# Substitutions in a minibinder against a Variovorax UxaA family hydrolase

The target was a UxaA family hydrolase from Variovorax.

Target sequence: MKRSIRLAAEDNVAIAFEEIVPDDWVECASIALRASSLVPFGHKIALVDIPKGQPVFRYGVPIGFTLSDVPSGAHVHSHNLCTYFLDHQ

Starting binder sequence: GDEELSEKIRKELKGFSRKELVEIIKKLKVEVPSSFSKNELIMVIASALASLIIKELFGGFPSQ

Here is the predicted structure of the unmutated complex.
């Protein structure tokens, strides 16, 4: 199984601790889930279904909100997450 | 965005010793396997610190 770590109990994403490819089984503590997309090392993977517009929690902090429905096991990144930290343009 | 923030933090953490990184992990109260490499420690710390920075910038000043 591929490894991931949830930084806080309230998080709905985990951090991938190896490259995850579609159909990999991913372990997060006592949870096992199936990846639906490629998740690079250090990126976020959804632990549960996250409906559009809902907050994404990492380390107990709402870091942003989803731009679309995100199924469990999907890569959570700039294509489906708008983070509250915005760089200048 | 979040990826750029995390990357900047990881770059700054590369200058810390393993002992310093372990001390930071303890302050963050994150459970990690004792077998984690320096790079794995850096990734945990950067992810947590990026969240804390977002919280400070977005959460406002009224909360303690």
């Amino acid at each position: 199984m591929k490894r991931s770590i949830r930084l806080a109990a309230e998080d709905n994403v985990a951090i991938a601790f190896e490259e995850i490819v579609p159909d990999d089984w991913v372990e997060c503590a006592s949870i096992a889930l199936r990846a639906s997309s490629l998740v690079p090392f250090g990126h976020k993977i959804a632990l549960v279904d996250i409906p559009k517009g809902q907050p994404v929690f990492r380390y107990g902090v709402p870091i942003g909100f989803t731009l679309s429905d995100v199924p469990s096991g999907a890569h959570v990144h700039s294509h489906n997450l708008c983070t509250y930290f915005l760089d200048h343009q | 965005g979040d990826e750029e923030l995390s990357e900047k933090i990881r770059k700054e953490l590369k200058g810390f010793s393993r002992k310093e990184l372990v001390e930071i992990i303890k302050k963050l109260k994150v459970e990690v396997p004792s077998s984690f490499s320096k790079n794995e420690l850096i990734m945990v710390i950067a992810s947590a610190l990026a969240s804390l920075i977002i919280k400070e910038l977005f959460g406002g000043f009224p909360s303690q």

All structures and effects on binding described here were a model's predictions, and none was measured.

## E4→F and L28→R

The first candidate changed the binder's E4, in helix 1, which had no lasting contact with the target, and L28, in helix 2, which lay against target Y59 and made a backbone hydrogen bond to it. The model estimated that the pair left binding about the same, so the starting design remained the incumbent.

F4 reached target D87, while R28 kept the backbone bond but lost the packing against Y59. A small gain may have offset a small loss, or neither may have mattered much.

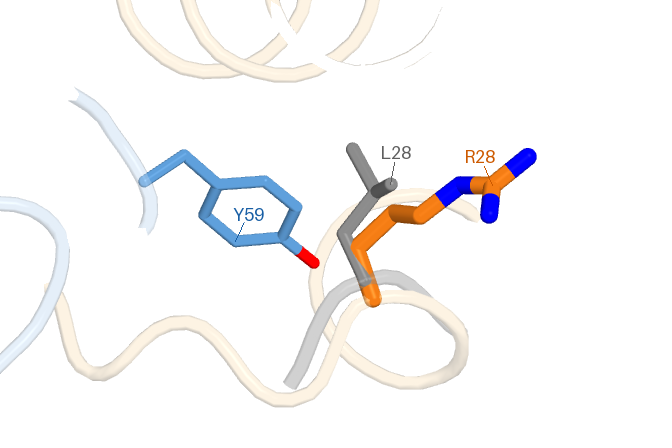
L28→R beside target Y59, with the old side chain in gray, the new one in orange and target residues in blue. These views use one predicted model apiece and draw its polar contacts as dashes; the text follows the consensus of the predictions, so the two can differ.

## F58→P

The binder's F58, late in helix 3, rested against target Y84. With proline there, the computed verdict was weaker binding.

P58 held no steady contact, although binder F61 now met target V61. Losing the ring may have cost something, but proline also lacks the amide hydrogen that a helix uses, and it may have distorted the end of this one.

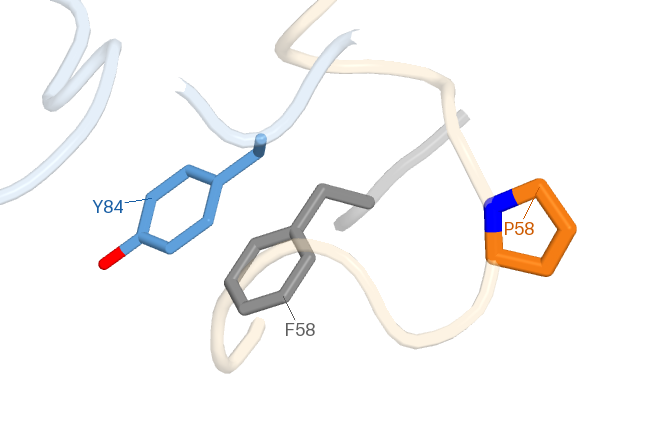
F58→P with target Y84.

## S51→A

In helix 3, binder S51 hydrogen-bonded to target R58, including its backbone, and touched Y59 and V61. Per the model, alanine here probably impaired recognition of the target.

A51 still fitted against R58 and V61, but the hydrogen bonds were gone. Elsewhere, binder D2 gained contact with target I63, and binder E3 lost its packing against target H77. Since alanine is serine without the hydroxyl, that group's bonds were the likeliest loss.

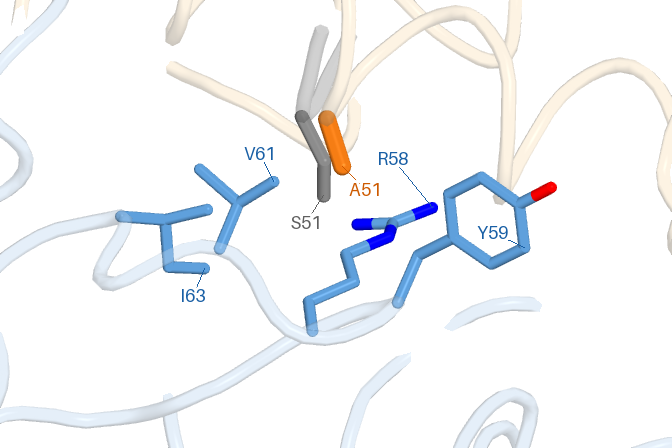
S51→A among target R58, Y59, V61 and I63.

## L28→H and E40→Q

This candidate replaced binder L28, the neighbor of target Y59, together with E40 in helix 3, which formed a salt bridge with target R3 and leaned on F17. When both substitutions were made, predicted binding fell sharply.

The model could not place the binder with confidence, leaving no new contacts to read. Glutamine keeps roughly the shape of glutamate without its charge, so the salt bridge was a reasonable suspect, though the histidine could also have been responsible.

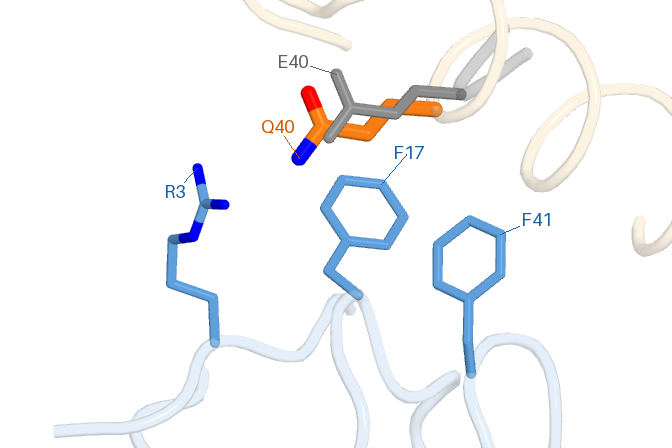
E40→Q near target R3, F17 and F41.

## M43→G

Binder M43 extended from helix 3 across target I15, F17, F41 and G42. The model estimated that cutting it back to glycine diminished binding.

G43 made no stable contact. Binder R10 picked up target F41, while binder E3 lost its hydrogen bond to target H77. Methionine probably earned its place by covering this largely hydrophobic patch, and glycine may also have loosened the helix.

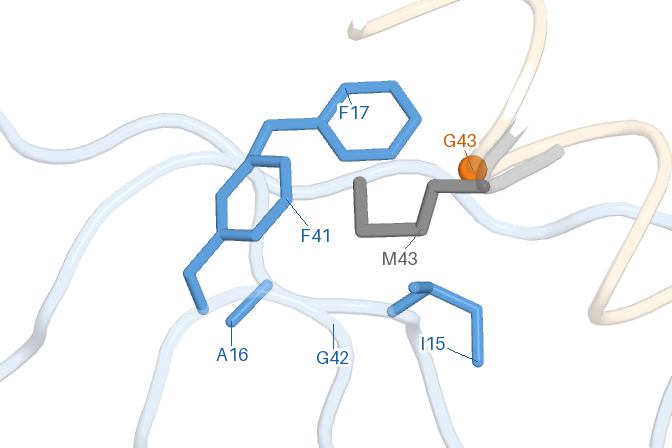
M43→G with target I15, A16, F17, F41 and G42.

## S47→D

One turn along, binder S47 touched target I15 and made a backbone hydrogen bond to R58. The predicted verdict on aspartate was neutral for binding, and the incumbent stayed.

D47 preserved both interactions and added packing against R58, while the hydrogen bond from binder E3 to target H77 disappeared. No salt bridge formed with the arginine, which suggested that the site accommodated the acid without making much use of its charge.

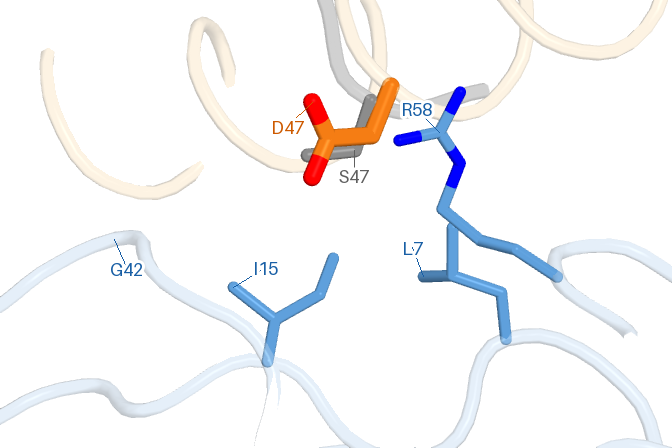
S47→D among target L7, I15, G42 and R58.

## S47→K and K55→A

Here binder S47, beside target I15 and R58, became lysine, and binder K55, which lay against target V61 farther along helix 3, became alanine. Per the model, the combination probably impaired recognition severely.

No reliable binding geometry emerged. A lysine at 47 would bring positive charge near target K44 and R58, making repulsion plausible, but its effect could not be separated from the shortening of K55.

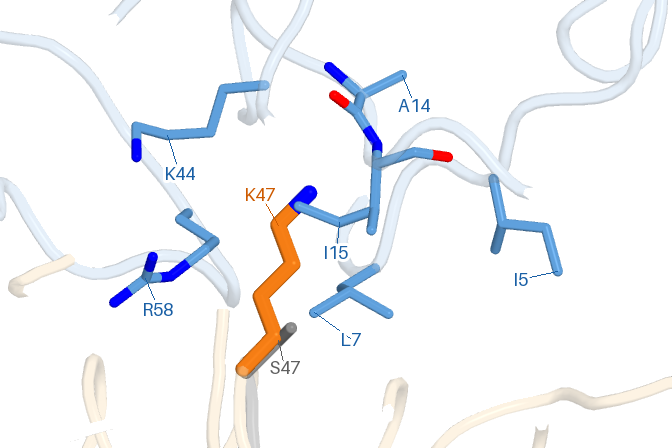
S47→K laid onto the incumbent's pose, with target I5, L7, A14, I15, K44 and R58.

## E40→N and I54→Y

Binder E40 paired with target R3 and touched F17, while I54, also in helix 3, sat against target I63 and F85. With asparagine and tyrosine in their places, modelled binding dropped steeply.

The binder's position became uncertain. Asparagine is shorter than glutamate and cannot form the salt bridge, and tyrosine may have been too bulky for the space that isoleucine filled. Either could have accounted for the drop.

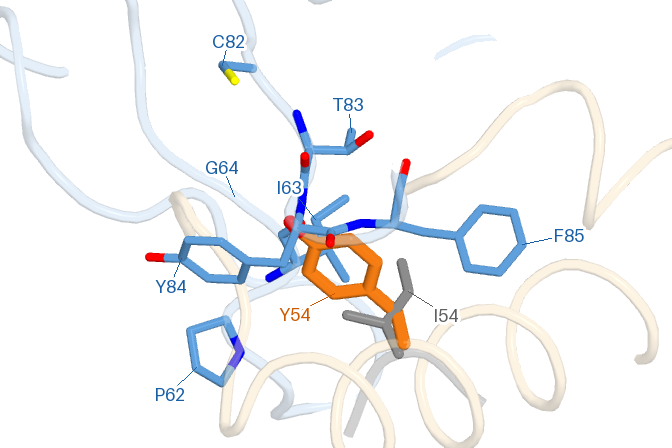
I54→Y superimposed on the incumbent's pose, with target P62, I63, G64, C82, T83, Y84 and F85.

## E40→K and K55→Q

This candidate reversed the charge of binder E40, opposite target R3, and neutralized binder K55, next to target V61. The model estimated that these substitutions greatly diminished binding.

It found no convincing arrangement of the complex. A lysine facing an arginine would turn attraction into repulsion, which was the simplest reading, although K55 was never changed alone and could have contributed.

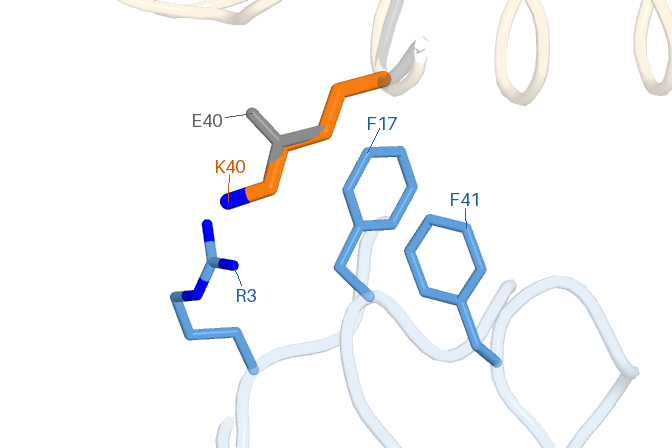
E40→K laid onto the incumbent's pose, near target R3, F17 and F41.

## E3→R and E40→F

In helix 1, binder E3 lay against target H77 and hydrogen-bonded to it. It became arginine, while binder E40, the partner of target R3 and F17, became phenylalanine. The computed verdict was a strongly destabilized complex.

Again the placement was too doubtful to give contacts. Every replacement of E40 had now fared badly, which pointed toward a need for the acid, but each had come with a second substitution.

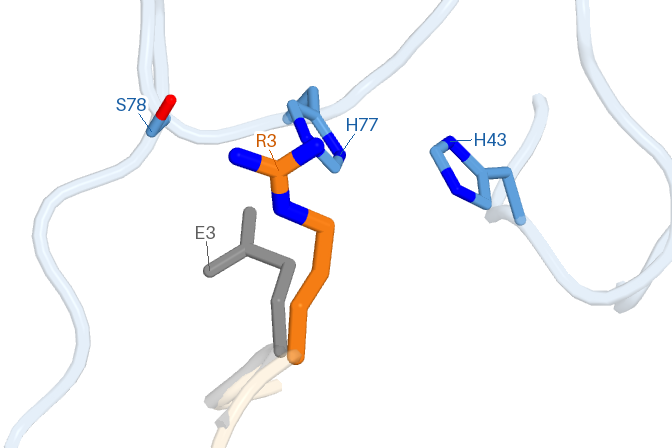
E3→R overlaid on the incumbent's pose, with target H43, H77 and S78.

## S47→H

Binder S47, with its contact to target I15 and backbone bond to R58, was next changed to histidine. Per the model, this probably enhanced recognition, and the candidate became the incumbent.

H47 retained those interactions, packed against R58, and added hydrogen bonds to R58 and the backbone of target G42. Binder E3 lost its hydrogen bond to target H77. An imidazole offers a flat face and can both donate and accept hydrogen bonds, so it probably bridged a gap that serine and aspartate were too short to span.

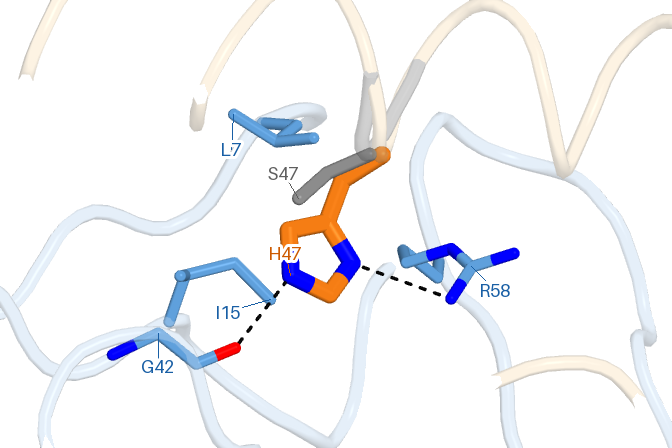
S47→H among target L7, I15, G42 and R58.

## E12→K and F61→Y

With H47 carried forward, the next candidate changed binder E12 in helix 1 and F61 in the terminal loop, neither of which engaged the target consistently. When both were replaced, predicted binding stayed about where it was, and neither substitution was kept.

K12 and Y61 were no more engaged than their predecessors, so these positions probably lay outside the working interface.

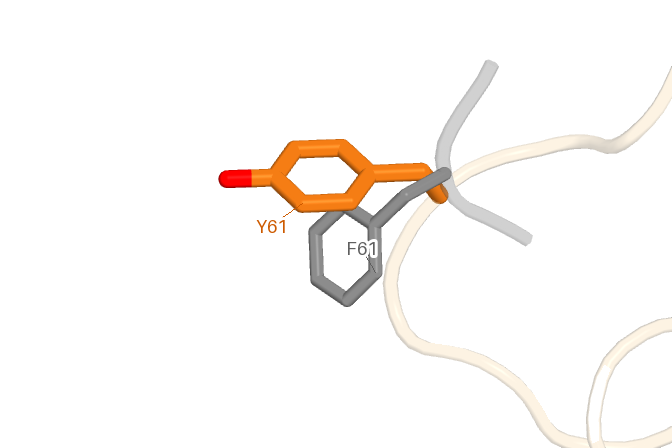
F61→Y, with no target residue near enough to be drawn.

## E4→M and I54→W

In the incumbent, binder E4 sat near the like charge of target D87, and binder I54 nestled against target I63, Y84 and F85. The model estimated that methionine and tryptophan at these positions diminished binding.

M4 made no lasting contact, and W54 kept I63 and F85 but lost Y84. In helix 1, D2 lost a backbone hydrogen bond to target T83, and L5 came off target F85. The large indole may have displaced that helix, outweighing any relief from removing the charge at position 4.

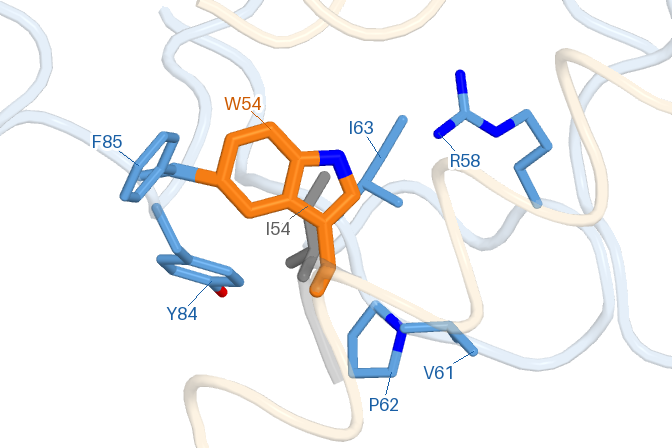
I54→W with target R58, V61, P62, I63, Y84 and F85.

## E3→D and F58→S

By this stage binder E3 formed a salt bridge with target K44 and touched H77, while binder F58 still rested on target Y84. The predicted verdict on shortening both was stronger binding, and D3 and S58 joined H47 in the incumbent.

D3 kept the glutamate's contacts and restored the hydrogen bond to H77, and S58 lay against target F85. Binder L5 shifted from target F85 to L86, and binder I54 exchanged target Y84 and F85 for T83. The shorter acid may have fitted better, or the repacking may have helped, but neither substitution was tested alone. The ring at 58 was evidently dispensable here, which made the earlier proline result look more like a backbone problem.

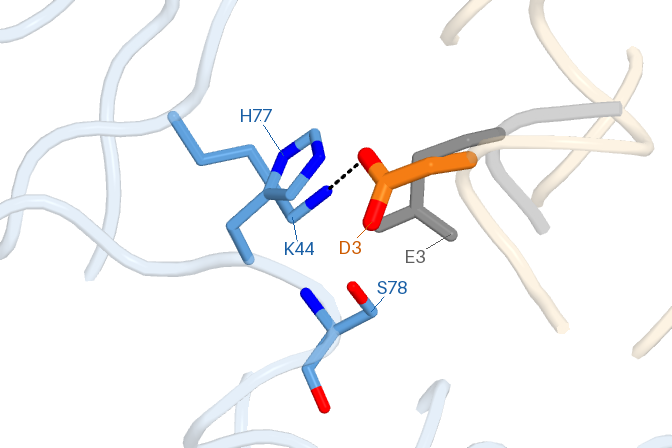
E3→D beside target K44, H77 and S78.

## G1→F and D2→W

At the binder's N terminus, G1 made a backbone hydrogen bond to target D87. Its neighbor D2 formed salt bridges with target K44 and R58, and met T83 through packing and a backbone bond. With both residues made aromatic, expected binding was far weaker.

F1 touched target L86, W2 touched T83 and L86, and binder V30 reached target L7. However, the salt bridges at position 2 vanished, and binder D3 lost hold of target K44 and H77. Hydrophobic contact was apparently a poor trade for charge pairing at this basic patch.

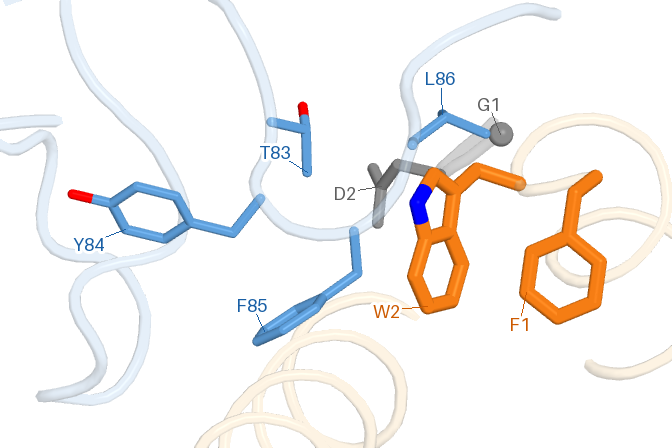
G1→F and D2→W, with the old binder laid onto the new pose, beside target T83, Y84, F85 and L86.

## H47→W and I54→L

Binder H47 packed against target I15 and R58 and hydrogen-bonded to G42 and R58, while binder I54 touched target I63 and T83. When tryptophan and leucine went in, computed binding fell a long way.

W47 kept the packing and the bond to G42 but lost the hydrogen bonds to R58, and L54 traded T83 for F85. Binder D2 and D3 both lost their salt bridges to target K44, and D2 its backbone bond to T83, although binder V30 and F61 gained target L7 and P62, respectively. Tryptophan is larger than histidine and lacks its acceptor nitrogen, which may have unsettled the fit, but leucine could have shared the blame.

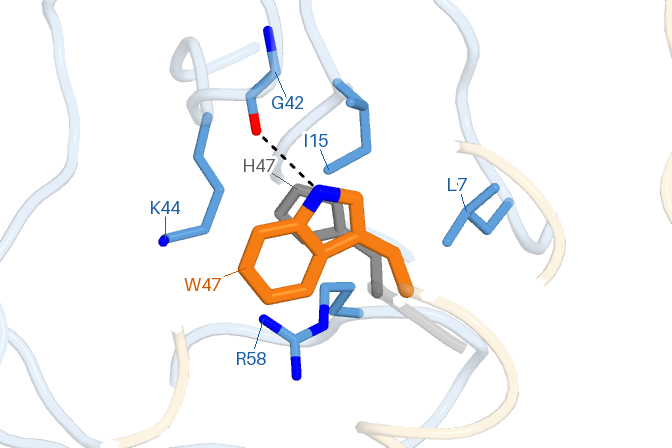
H47→W among target L7, I15, G42, K44 and R58.

## D2→P

This candidate changed only binder D2, the acid that bridged target K44 and R58 and bonded to T83. The model estimated that proline reduced binding.

P2 settled against target H77, S78, L81 and T83, without the salt bridges or the backbone bond, and binder I54 slipped off T83. As with tryptophan, new packing seemed unable to replace the aspartate's polar interactions.

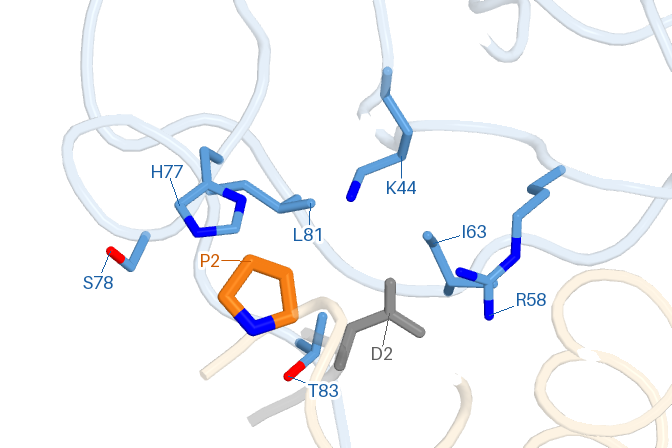
D2→P with target K44, R58, I63, H77, S78, L81 and T83.

## D3→L and S51→K

Binder D3 engaged target K44 and H77, and binder S51 hydrogen-bonded to target R58 while tucked against Y59 and V61. For leucine and lysine in their places, the modelled verdict was a large loss of binding.

The complex could not be modelled with any certainty. Leucine would give up the acid's polar contacts, and lysine would put a long, positive side chain beside R58 where a serine had fitted. Both were plausible causes.

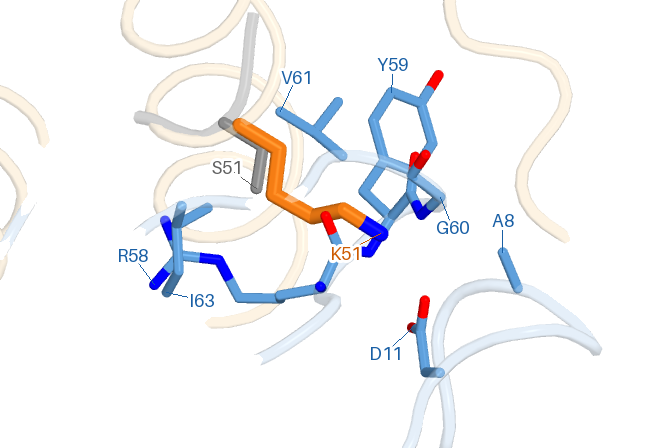
S51→K laid onto the incumbent's pose, with target A8, D11, R58, Y59, G60, V61 and I63.

## L57→V

Binder L57, near the end of helix 3, lay against target F85. Per the model, valine there probably impaired recognition severely, and the incumbent stood.

No dependable pose remained, so contacts could not explain such a large effect from so modest a change. Valine is shorter and less comfortable in a helix, and it may have failed to reach F85.

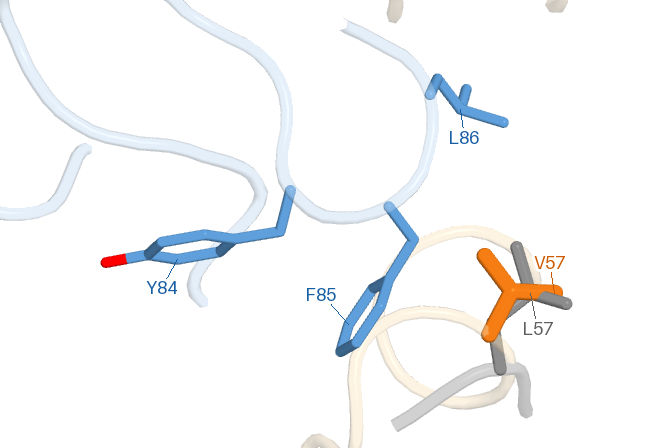
L57→V superimposed on the incumbent's pose, with target Y84, F85 and L86.

## The final design and what the target favored

The best design carried E3→D, S47→H and F58→S. Its predicted binding was far better than that of the starting design, and its interface was modelled with confidence.

Final binder sequence: GDDELSEKIRKELKGFSRKELVEIIKKLKVEVPSSFSKNELIMVIAHALASLIIKELSGGFPSQ

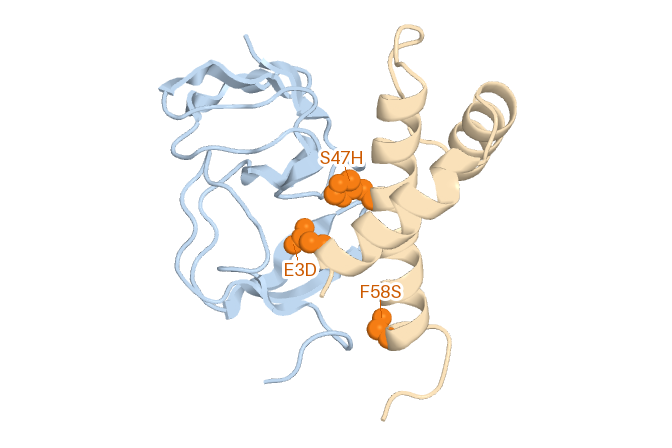
The final complex, with the target in pale blue, the binder in pale orange and the side chains that differ from the start as orange spheres.

The predictions favored a binder with acids at the start of helix 1, where D2 paired with target K44 and R58, and D3 with K44 and H77. In the middle of helix 3 they favored well-fitted hydrogen bonding, from a histidine at 47 that linked target G42 and R58 and a small hydroxyl side chain at 51 that also held R58. Glutamate at 40, opposite target R3, appeared important too, though that evidence came entirely from paired substitutions.

Around these polar anchors, the model preferred aliphatic side chains: methionine at 43 over target F17 and F41, leucine at 57 against target F85 and, less certainly, isoleucine at 54 against target I63. Binder positions 4, 12 and 61 looked permissive, and 58 could take serine, at least alongside D3. The predictions argued against removing the interface acids, trimming M43, S51 or L57, and putting proline at 2 or 58. With the caution owed to paired substitutions, they also disfavored lysine at 47 or 51, near the target's basic residues, and bulky aromatics at 47 or 54.